The target was the Cys-tRNA(Pro)/Cys-tRNA(Cys) deacylase YbaK.

Target sequence: MHPMFDRLVALLDARSASYRVLMHDAEGQSARVAEIRGTEPGQGAKAMLCSLKGQAEPYALVILPGDQKLDMKKVGAALGGKKAELVKAETAMELTGCRIGAIPPFVFDERIQLIVDPALTTRYAEIAFNAGRLDASMVLDTKDYLAIAMPRLLDISQA

Starting minibinder: MYEELKSAFEDFQKYGVEIWFIFKKKVFVVIRFPKGVSSEDKREILKKVFEFIEKIEKERKKQ

Here is the predicted structure of the unmutated complex.
Amino acid sequence: MHPMFDRLVALLDARSASYRVLMHDAEGQSARVAEIRGTEPGQGAKAMLCSLKGQAEPYALVILPGDQKLDMKKVGAALGGKKAELVKAETAMELTGCRIGAIPPFVFDERIQLIVDPALTTRYAEIAFNAGRLDASMVLDTKDYLAIAMPRLLDISQA
Amino acid sequence: MYEELKSAFEDFQKYGVEIWFIFKKKVFVVIRFPKGVSSEDKREILKKVFEFIEKIEKERKKQ
């Protein structure tokens, strides 16, 4: 099994979280995977790894509903700068051990801030995400997610 | 194939695990654990389900 997937099972179980596991066709694209899961697009926790434009650290893993687009100026401001950009796929793999599209909405590296748009956590009782693999997802109780991940809550989506 | 599937279900039933197989273009599986299943047992069960799915997909490619 994938190390990130195993880590998530251990983490969620240690916190007695309410979740289920979905195993499906490999898919990393938010709209497509929502169809495969049979979940609402906005239930999907779309994870994007960012840094300030032209810089490495600090990093932010930014989480927003799968049906919304990220605002790089808002992310930049959250990092203390002007504009953010996506980190390259190789950097994301080195930092997280996951392919793009498989990164779950959790952080295990002190160099990375976890920032979550409240639109994700106020609309549905459960959120869905790829659990370190493109072919496996978890559906997790939203209150349990917030209690475990303890993210910085900021509006980071485009209007 | 039938005997392996029967054995796998008997193991899952010991833990009271709910597993739903939905056969579409590819196998789709939903797994829900009852309270009281250890994290180690969950990992073992999930590993067996991943292995089972891989086996089914290989058999379907031969067809």
């Amino acid at each position: 099994m994938h190390p990130m997937f195993d880590r998530l099972v251990a983490l969620l179980d240690a916190r007695s979280a309410s979740y289920r596991v979905l195993m499906h066709d490999a898919e990393g694209q938010s709209a497509r995977v929502a169809e495969i899961r049979g979940t609402e697009p906005g239930q999907g926790a779309k994870a994007m790894l960012c840094s300030l434009k032209g810089q490495a650290e600090p990093y932010a893993l930014v989480i927003l509903p799968g049906d919304q687009k990220l605002d790089m100026k808002k992310v930049g401001a959250a990092l203390g700068g002007k504009k953010a950009e996506l980190v390259k796929a190789e950097t994301a793999m080195e930092l997280t051990g996951c392919r793009i599209g498989a990164i779950p909405p959790f952080v295990f590296d002190e160099r990375i801030q976890l920032i979550v748009d409240p639109a994700l956590t106020t609309r549905y009782a459960e959120i869905a995400f790829n659990a370190g693999r493109l072919d496996a997802s978890m559906v997790l109780d939203t209150k349990d997610y917030l209690a475990i991940a303890m993210p910085r809550l900021l509006d980071i989506s485009q209007a | 194939m039938y005997e392996e599937l029967k054995s796998a279900f008997e193991d899952f039933q010991k833990y009271g695990v709910e597993i739903w197989f939905i056969f579409k273009k590819k196998v789709f599986v939903v797994i829900r654990f009852p309270k009281g299943v250890s994290s180690e047992d969950k990992r073992e069960i999930l590993k067996k389900v991943f292995e089972f799915i891989e086996k089914i997909e290989k058999e379907r490619k031969k067809q």

Every structure and outcome here was predicted by computer, and none was tested in the lab.

## Mutant 1: Phe50 to Arg

Changing Phe50 to Arg, in the binder's second helix, made predicted binding much stronger. The phenylalanine had rested against the target's Met1, Phe5, Met23, Arg133 and Ala136. Arginine kept Met23, formed a salt bridge with target Asp135 and hydrogen-bonded to the backbone of target His24. Its long stem and charged tip apparently suited this partly polar spot, even though binder Ser39 and Lys42 lost contacts with target Asp13. This mutant became our reference, the design to build on and compare against.

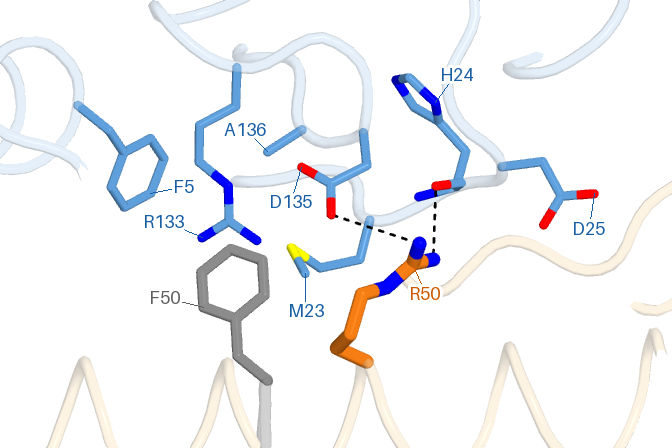
Phe50 to Arg, with the old side chain gray, the new one orange, and target residues including Met23, His24 and Asp135 blue. Each close-up shows one of several predicted models, with close polar atoms joined by dashes; only those that persist from model to model count as bonds in the text.

## Mutant 2: Val29 to Ala

Val29 to Ala, in the binder's second strand, was predicted to impair binding severely. Valine had made a backbone-to-backbone hydrogen bond with target Met23, and the mutant could not be placed reliably on the target. Alanine can make the same bond, so the cause may have been its smaller size or lower preference for strands.

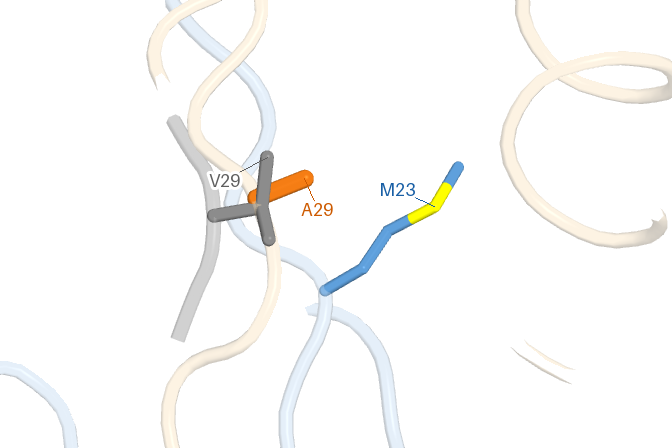
Val29 to Ala, beside target Met23.

## Mutant 3: Glu57 to Leu

With Glu57 to Leu, in the binder's second helix, predicted binding was much weaker. The glutamate had sat against target Asp25, and you might have expected relief from removing one of two neighboring negative charges. Yet no dependable binding position emerged, and the old contact did not explain why.

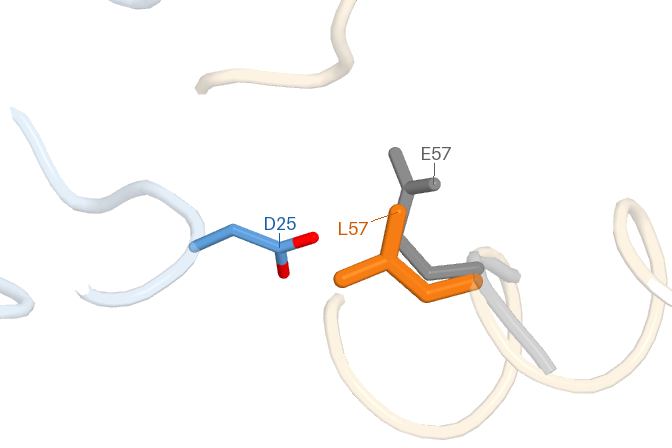
Glu57 to Leu, overlaid on the reference's pose near target Asp25.

## Mutant 4: Lys26 to Pro, Val49 to Ile

Together, Lys26 to Pro and Val49 to Ile were predicted to impair binding greatly. In a binder loop, Lys26 had formed a salt bridge with target Asp25 and touched target Ile36, while Val49, in the second helix, had leaned on target Met23. The mutant's placement was uncertain, and this pair alone could not tell us which mutation was responsible.

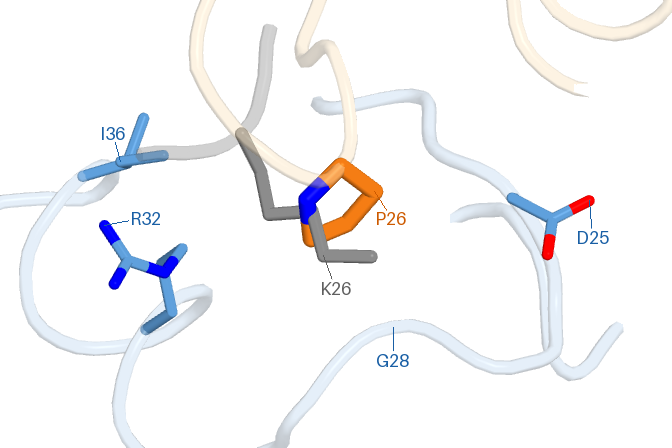
Lys26 to Pro, with target residues including Asp25 and Ile36.

## Mutant 5: Lys25 to Pro, Val29 to Ala

Predicted binding was weaker with Lys25 to Pro and Val29 to Ala. The binder's loop lysine had only grazed target Glu35, and proline found no lasting contact. Ala29 kept the backbone bond to target Met23, so that bond was not enough to preserve the result. Curiously, the pair did less harm than Ala29 alone.

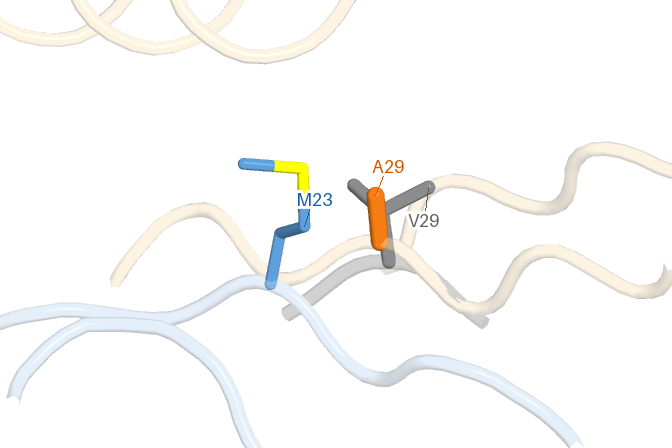
Val29 to Ala, next to target Met23.

## Mutant 6: Ile31 to Glu, Glu57 to His

Combining Ile31 to Glu with Glu57 to His left predicted binding far weaker. On the binder's second strand, Ile31 had paired its backbone with target Val21 and nestled against Val21 and Met23; binder Glu57 had lain by target Asp25. A charge among those nonpolar side chains was plausibly costly, but with two mutations and no trustworthy complex, that remained a guess.

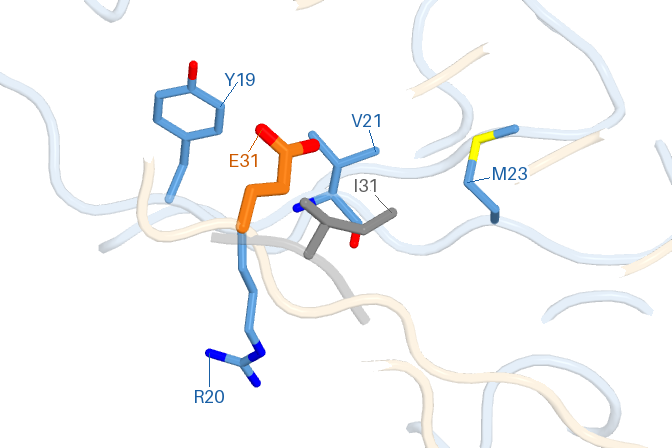
Ile31 to Glu, overlaid on the reference's pose near target Tyr19, Arg20, Val21 and Met23.

## Mutant 7: Lys26 to Arg, Val27 to Ile

Lys26 to Arg with Val27 to Ile was predicted to impair binding sharply. Binder Lys26 had bridged to target Asp25, while Val27, on the second strand, had only brushed target Met23, His24 and Asp25. Notice that both mutations preserved the chemistry and added just a little bulk. Even so, the binder's position became uncertain, for no reason evident in the contacts.

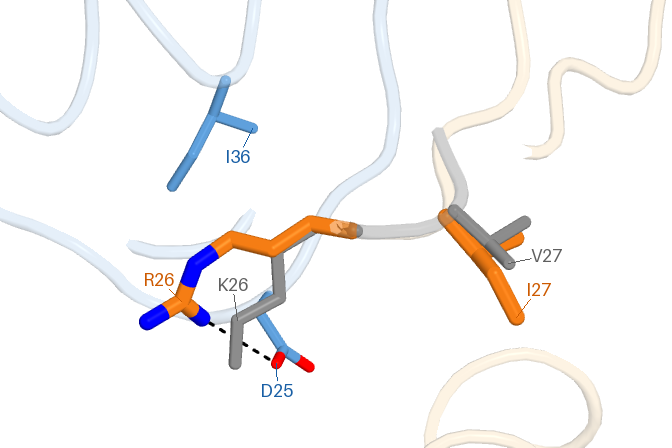
Lys26 to Arg and Val27 to Ile, with target Asp25 and Ile36.

## Mutant 8: Val29 to Ala, Arg43 to Leu

Val29 to Ala with Arg43 to Leu left predicted binding about the same. Ala29 held its backbone bond to target Met23. In the binder's second helix, position 43 traded a salt bridge with target Asp6 for packing against target Phe5, Asp6 and Val9, and binder Ser39 and Lys42 regained contacts with target Asp13. The leucine seemed to offset the cost of alanine, but with no net gain, the reference stayed.

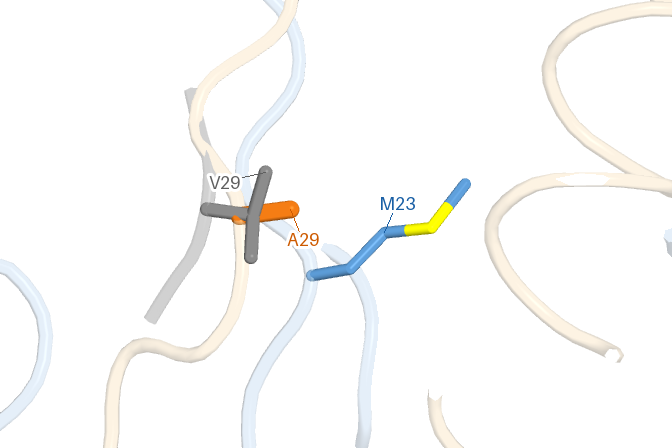
Val29 to Ala, shown with target Met23.

## Mutant 9: Val29 to Phe, Ile53 to Trp

Predicted binding became much weaker with Val29 to Phe and Ile53 to Trp. Both binder residues had met target Met23, the valine through its backbone and the isoleucine by packing from the second helix. Two large rings may have crowded this region, although no reliable arrangement emerged to show it.

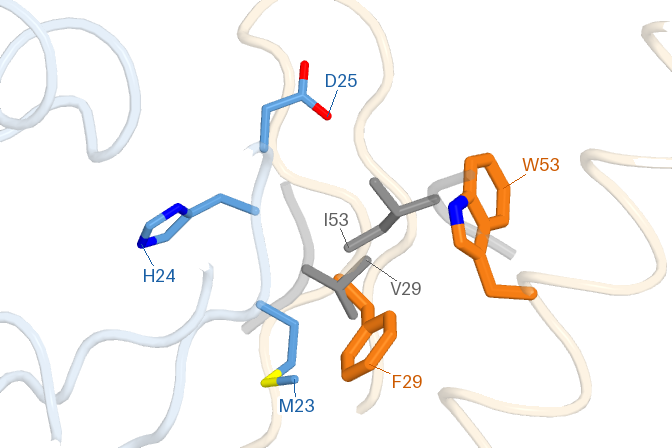
Val29 to Phe and Ile53 to Trp, near target Met23, His24 and Asp25.

## Mutant 10: Phe28 to Gln

Phe28 to Gln, on the binder's second strand, was predicted to impair binding. The ring had lain against the target's His24, Ile36 and Arg37. Glutamine instead touched target Leu22 and hydrogen-bonded to the backbone of Ile36. The new polar bond apparently did not repay the loss of nonpolar packing.

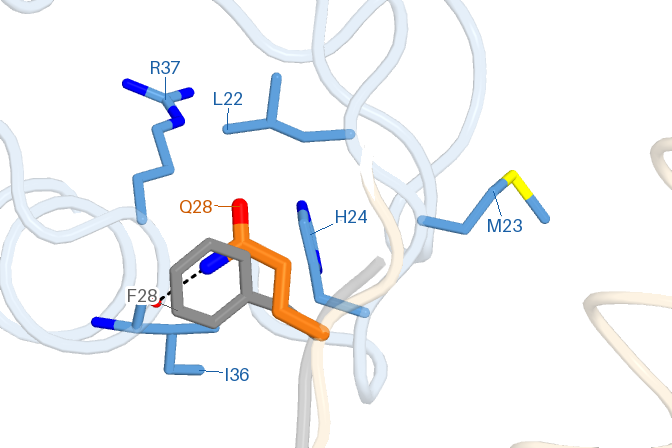
Phe28 to Gln, among target Leu22, His24, Ile36 and Arg37.

## Mutant 11: Phe28 to Leu, Leu46 to Met

With Phe28 to Leu and Leu46 to Met, predicted binding was much stronger. Binder Leu28 kept target His24 and Arg37 and exchanged target Ile36 for Leu22. In the second helix, Met46 touched target Phe5 and Met23, just as leucine had. Both positions stayed hydrophobic, so a better fit of shapes was a likely explanation, though we could not credit either mutation alone. This became the reference, carrying Leu28, Met46 and Arg50.

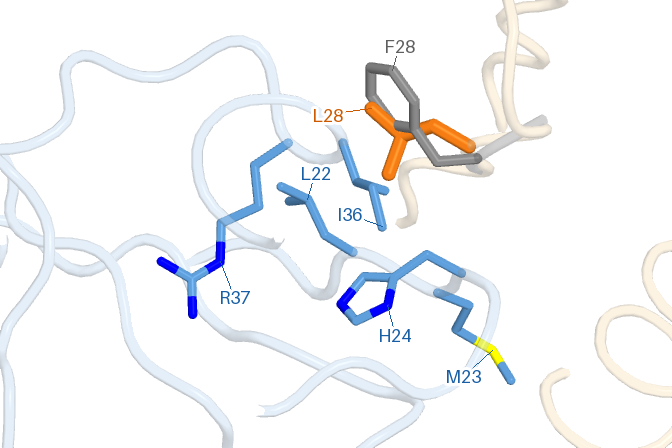
Phe28 to Leu, among target Leu22, His24, Ile36 and Arg37.

## Mutant 12: Glu57 to Leu

On the new reference, Glu57 to Leu was predicted to impair binding greatly. Leucine hardly reached target Asp25, where glutamate had packed, and binder Arg32 now sat near the like charge of target Arg20. So the same mutation had fared badly twice. An apparent charge conflict was a poor guide here, perhaps because glutamate's packing or polarity mattered more.

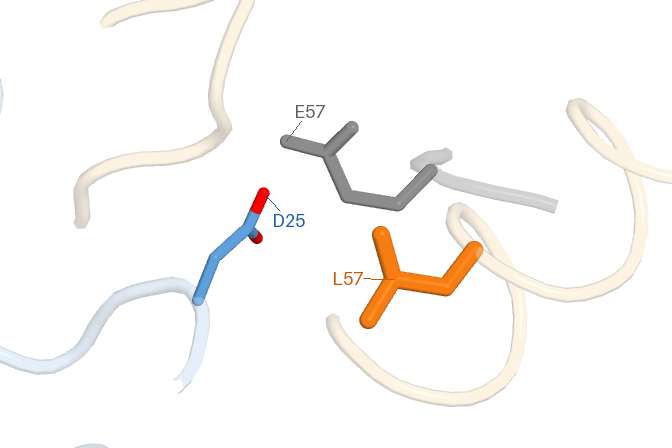
Glu57 to Leu, beside target Asp25.

## Mutant 13: Val30 to Thr

Val30 to Thr made predicted binding weaker. From the binder's second strand, valine had touched target Arg20 and Leu22, whereas threonine kept only Arg20. These side chains have nearly the same shape, with a hydroxyl replacing a methyl, which suggested that this spot preferred a fully nonpolar partner.

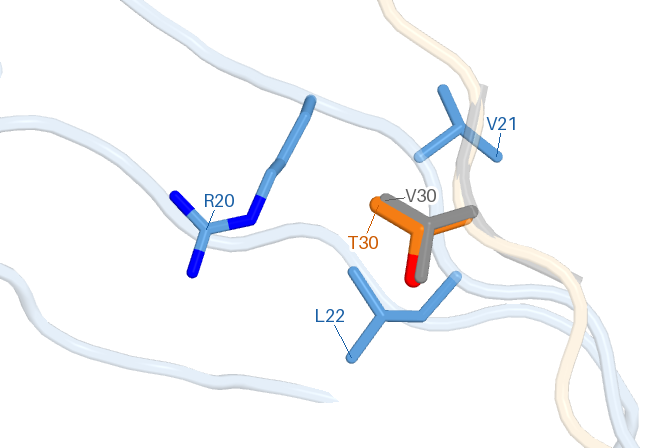
Val30 to Thr, with target Arg20, Val21 and Leu22.

## Mutant 14: Lys26 to Pro

Lys26 to Pro by itself left predicted binding essentially unchanged. Proline lost the salt bridge but still rested on target Asp25 and Ile36, and binder Lys24 gained a hydrogen bond to the Ile36 backbone. The bridge therefore looked dispensable. That cast suspicion on Val49 to Ile in mutant 4, although the reference had changed since then. Proline was not carried forward.

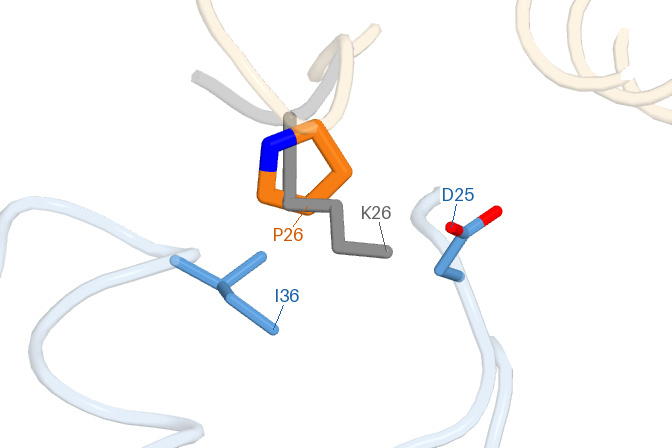
Lys26 to Pro, next to target Asp25 and Ile36.

## Mutant 15: Val30 to Thr, Arg43 to Leu

Pairing Val30 to Thr with Arg43 to Leu gave far weaker predicted binding. Thr30 kept target Leu22 but lost Arg20, and Leu43 again swapped its salt bridge for packing on target Phe5, Asp6 and Val9. Meanwhile, binder Leu28 lost its hold on target Leu22, His24 and Arg37. The drop exceeded that of Thr30 alone, so Leu43's effect seemed to depend on its surroundings.

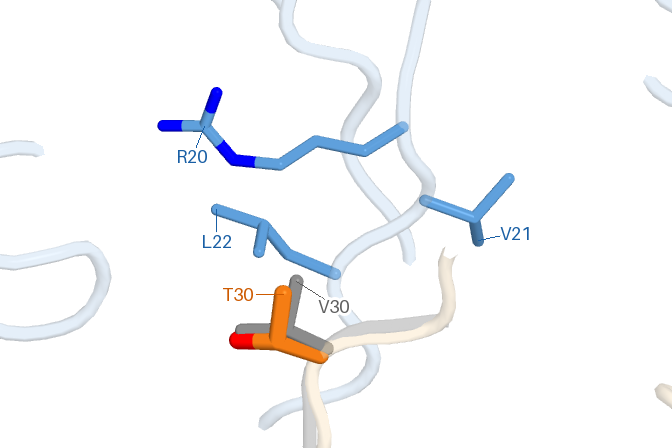
Val30 to Thr, near target Arg20, Val21 and Leu22.

## Mutant 16: Val27 to Met

Val27 to Met was predicted to impair binding severely. Both side chains only skimmed the target around Met23 and His24, but things changed along the binder's second helix. Ile53 lost target Met23 and Glu57 stopped packing against target Asp25, while Lys42 reached target Tyr19 and Arg43 reached target Met1. The longer side chain may have shifted how that helix sat.

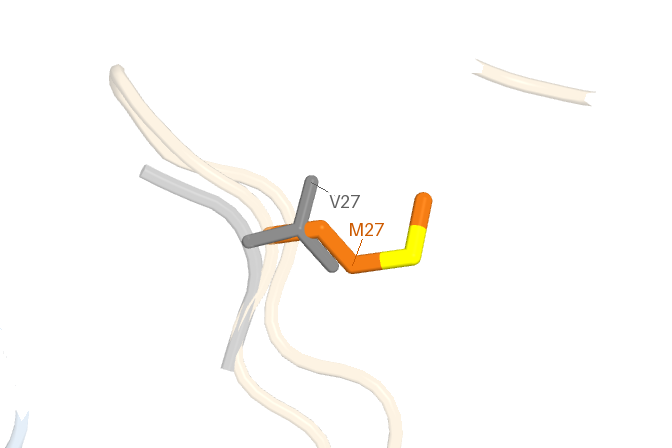
Val27 to Met, with no target residue near enough to draw.

## Mutant 17: Arg32 to Ala

After Arg32 to Ala, on the binder's second strand, predicted binding was much weaker. The arginine had made only glancing contact with target Tyr19 and Arg20, yet without it the binder had no well-defined place on the target. Those contacts did not account for so large an effect.

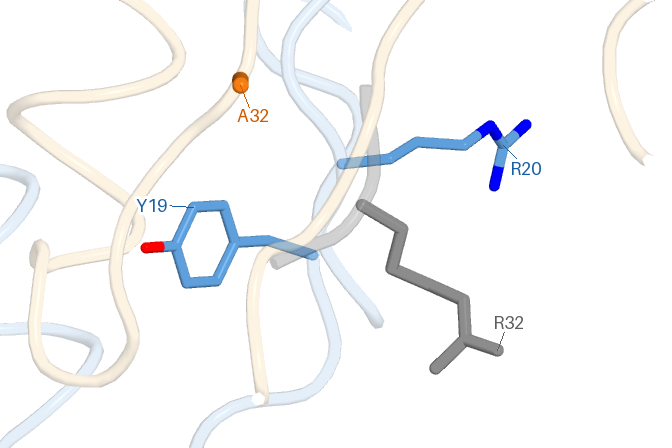
Arg32 to Ala, overlaid on the reference's pose near target Tyr19 and Arg20.

## Mutant 18: Leu28 to Met, Ile31 to Val

Leu28 to Met plus Ile31 to Val made predicted binding far weaker. Binder Met28 kept the same target partners, Leu22, His24 and Arg37. Val31 retained the backbone bond to target Val21 but, being one carbon smaller, no longer touched target Met23. That loss was a plausible cause, though the mutations were never tested separately.

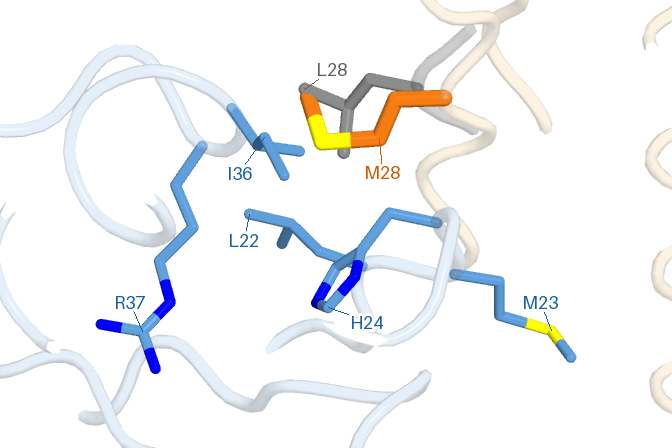
Leu28 to Met, among target Leu22, His24 and Arg37.

## Mutant 19: Met46 to Tyr

Met46 to Tyr, in the binder's second helix, was predicted to impair binding. Tyrosine kept target Phe5 and Met23 and even added target Val21. Touching more did not mean fitting better, and its rigid ring and hydroxyl may have suited this nonpolar patch less than flexible methionine did.

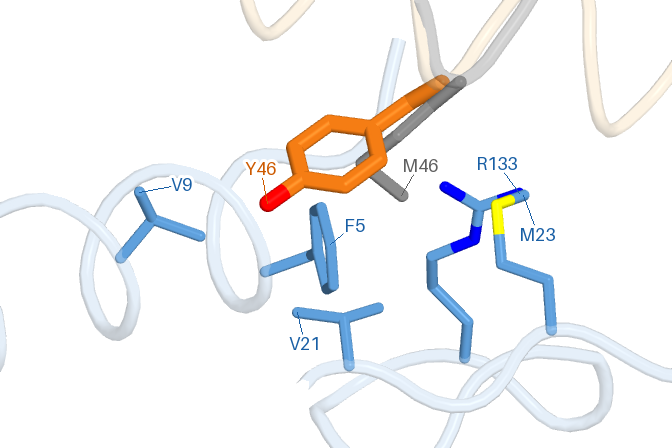
Met46 to Tyr, with target residues including Phe5, Val21 and Met23.

## What the predictions favored

The best design overall was mutant 11, which carried Phe28 to Leu, Leu46 to Met and Phe50 to Arg. Its predicted binding was much stronger than the starting design's, and its interface was modelled with confidence.

Final sequence: MYEELKSAFEDFQKYGVEIWFIFKKKVLVVIRFPKGVSSEDKREIMKKVREFIEKIEKERKKQ

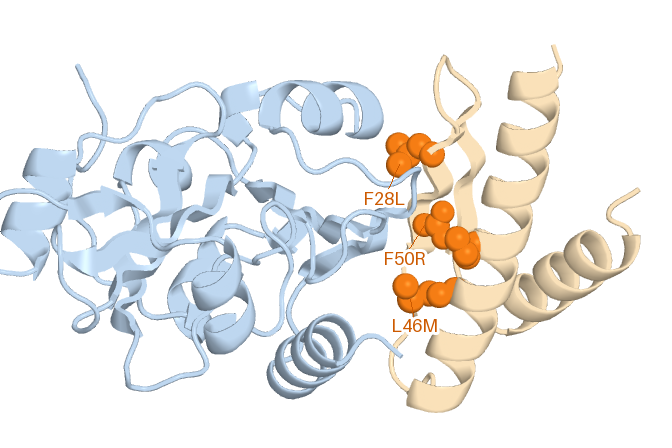
The whole final complex, with the target pale blue, the binder pale orange, and the changed side chains Leu28, Met46 and Arg50 as orange spheres.

So what did this target want? The predictions favored a binder strand whose Val29 and Ile31 paired backbones with target Met23 and Val21, with the binder's Ile31, Met46, Val49 and Ile53 forming a hydrophobic cluster around Met23. They also favored nonpolar Leu28 and Val30 against target Leu22. Around that core, binder Arg50, Lys42 and Arg43 met target Asp135, Asp13 and Asp6, respectively, with the clearest evidence for Arg50.

They argued against polar replacements at binder positions 28 and 30, tyrosine at 46 and, less certainly, a charged or smaller residue at 31 or large rings at 29 and 53. They also favored keeping binder Val27, Arg32 and Glu57, whose contacts looked slight or unfavorable but whose tested replacements left predicted binding much weaker.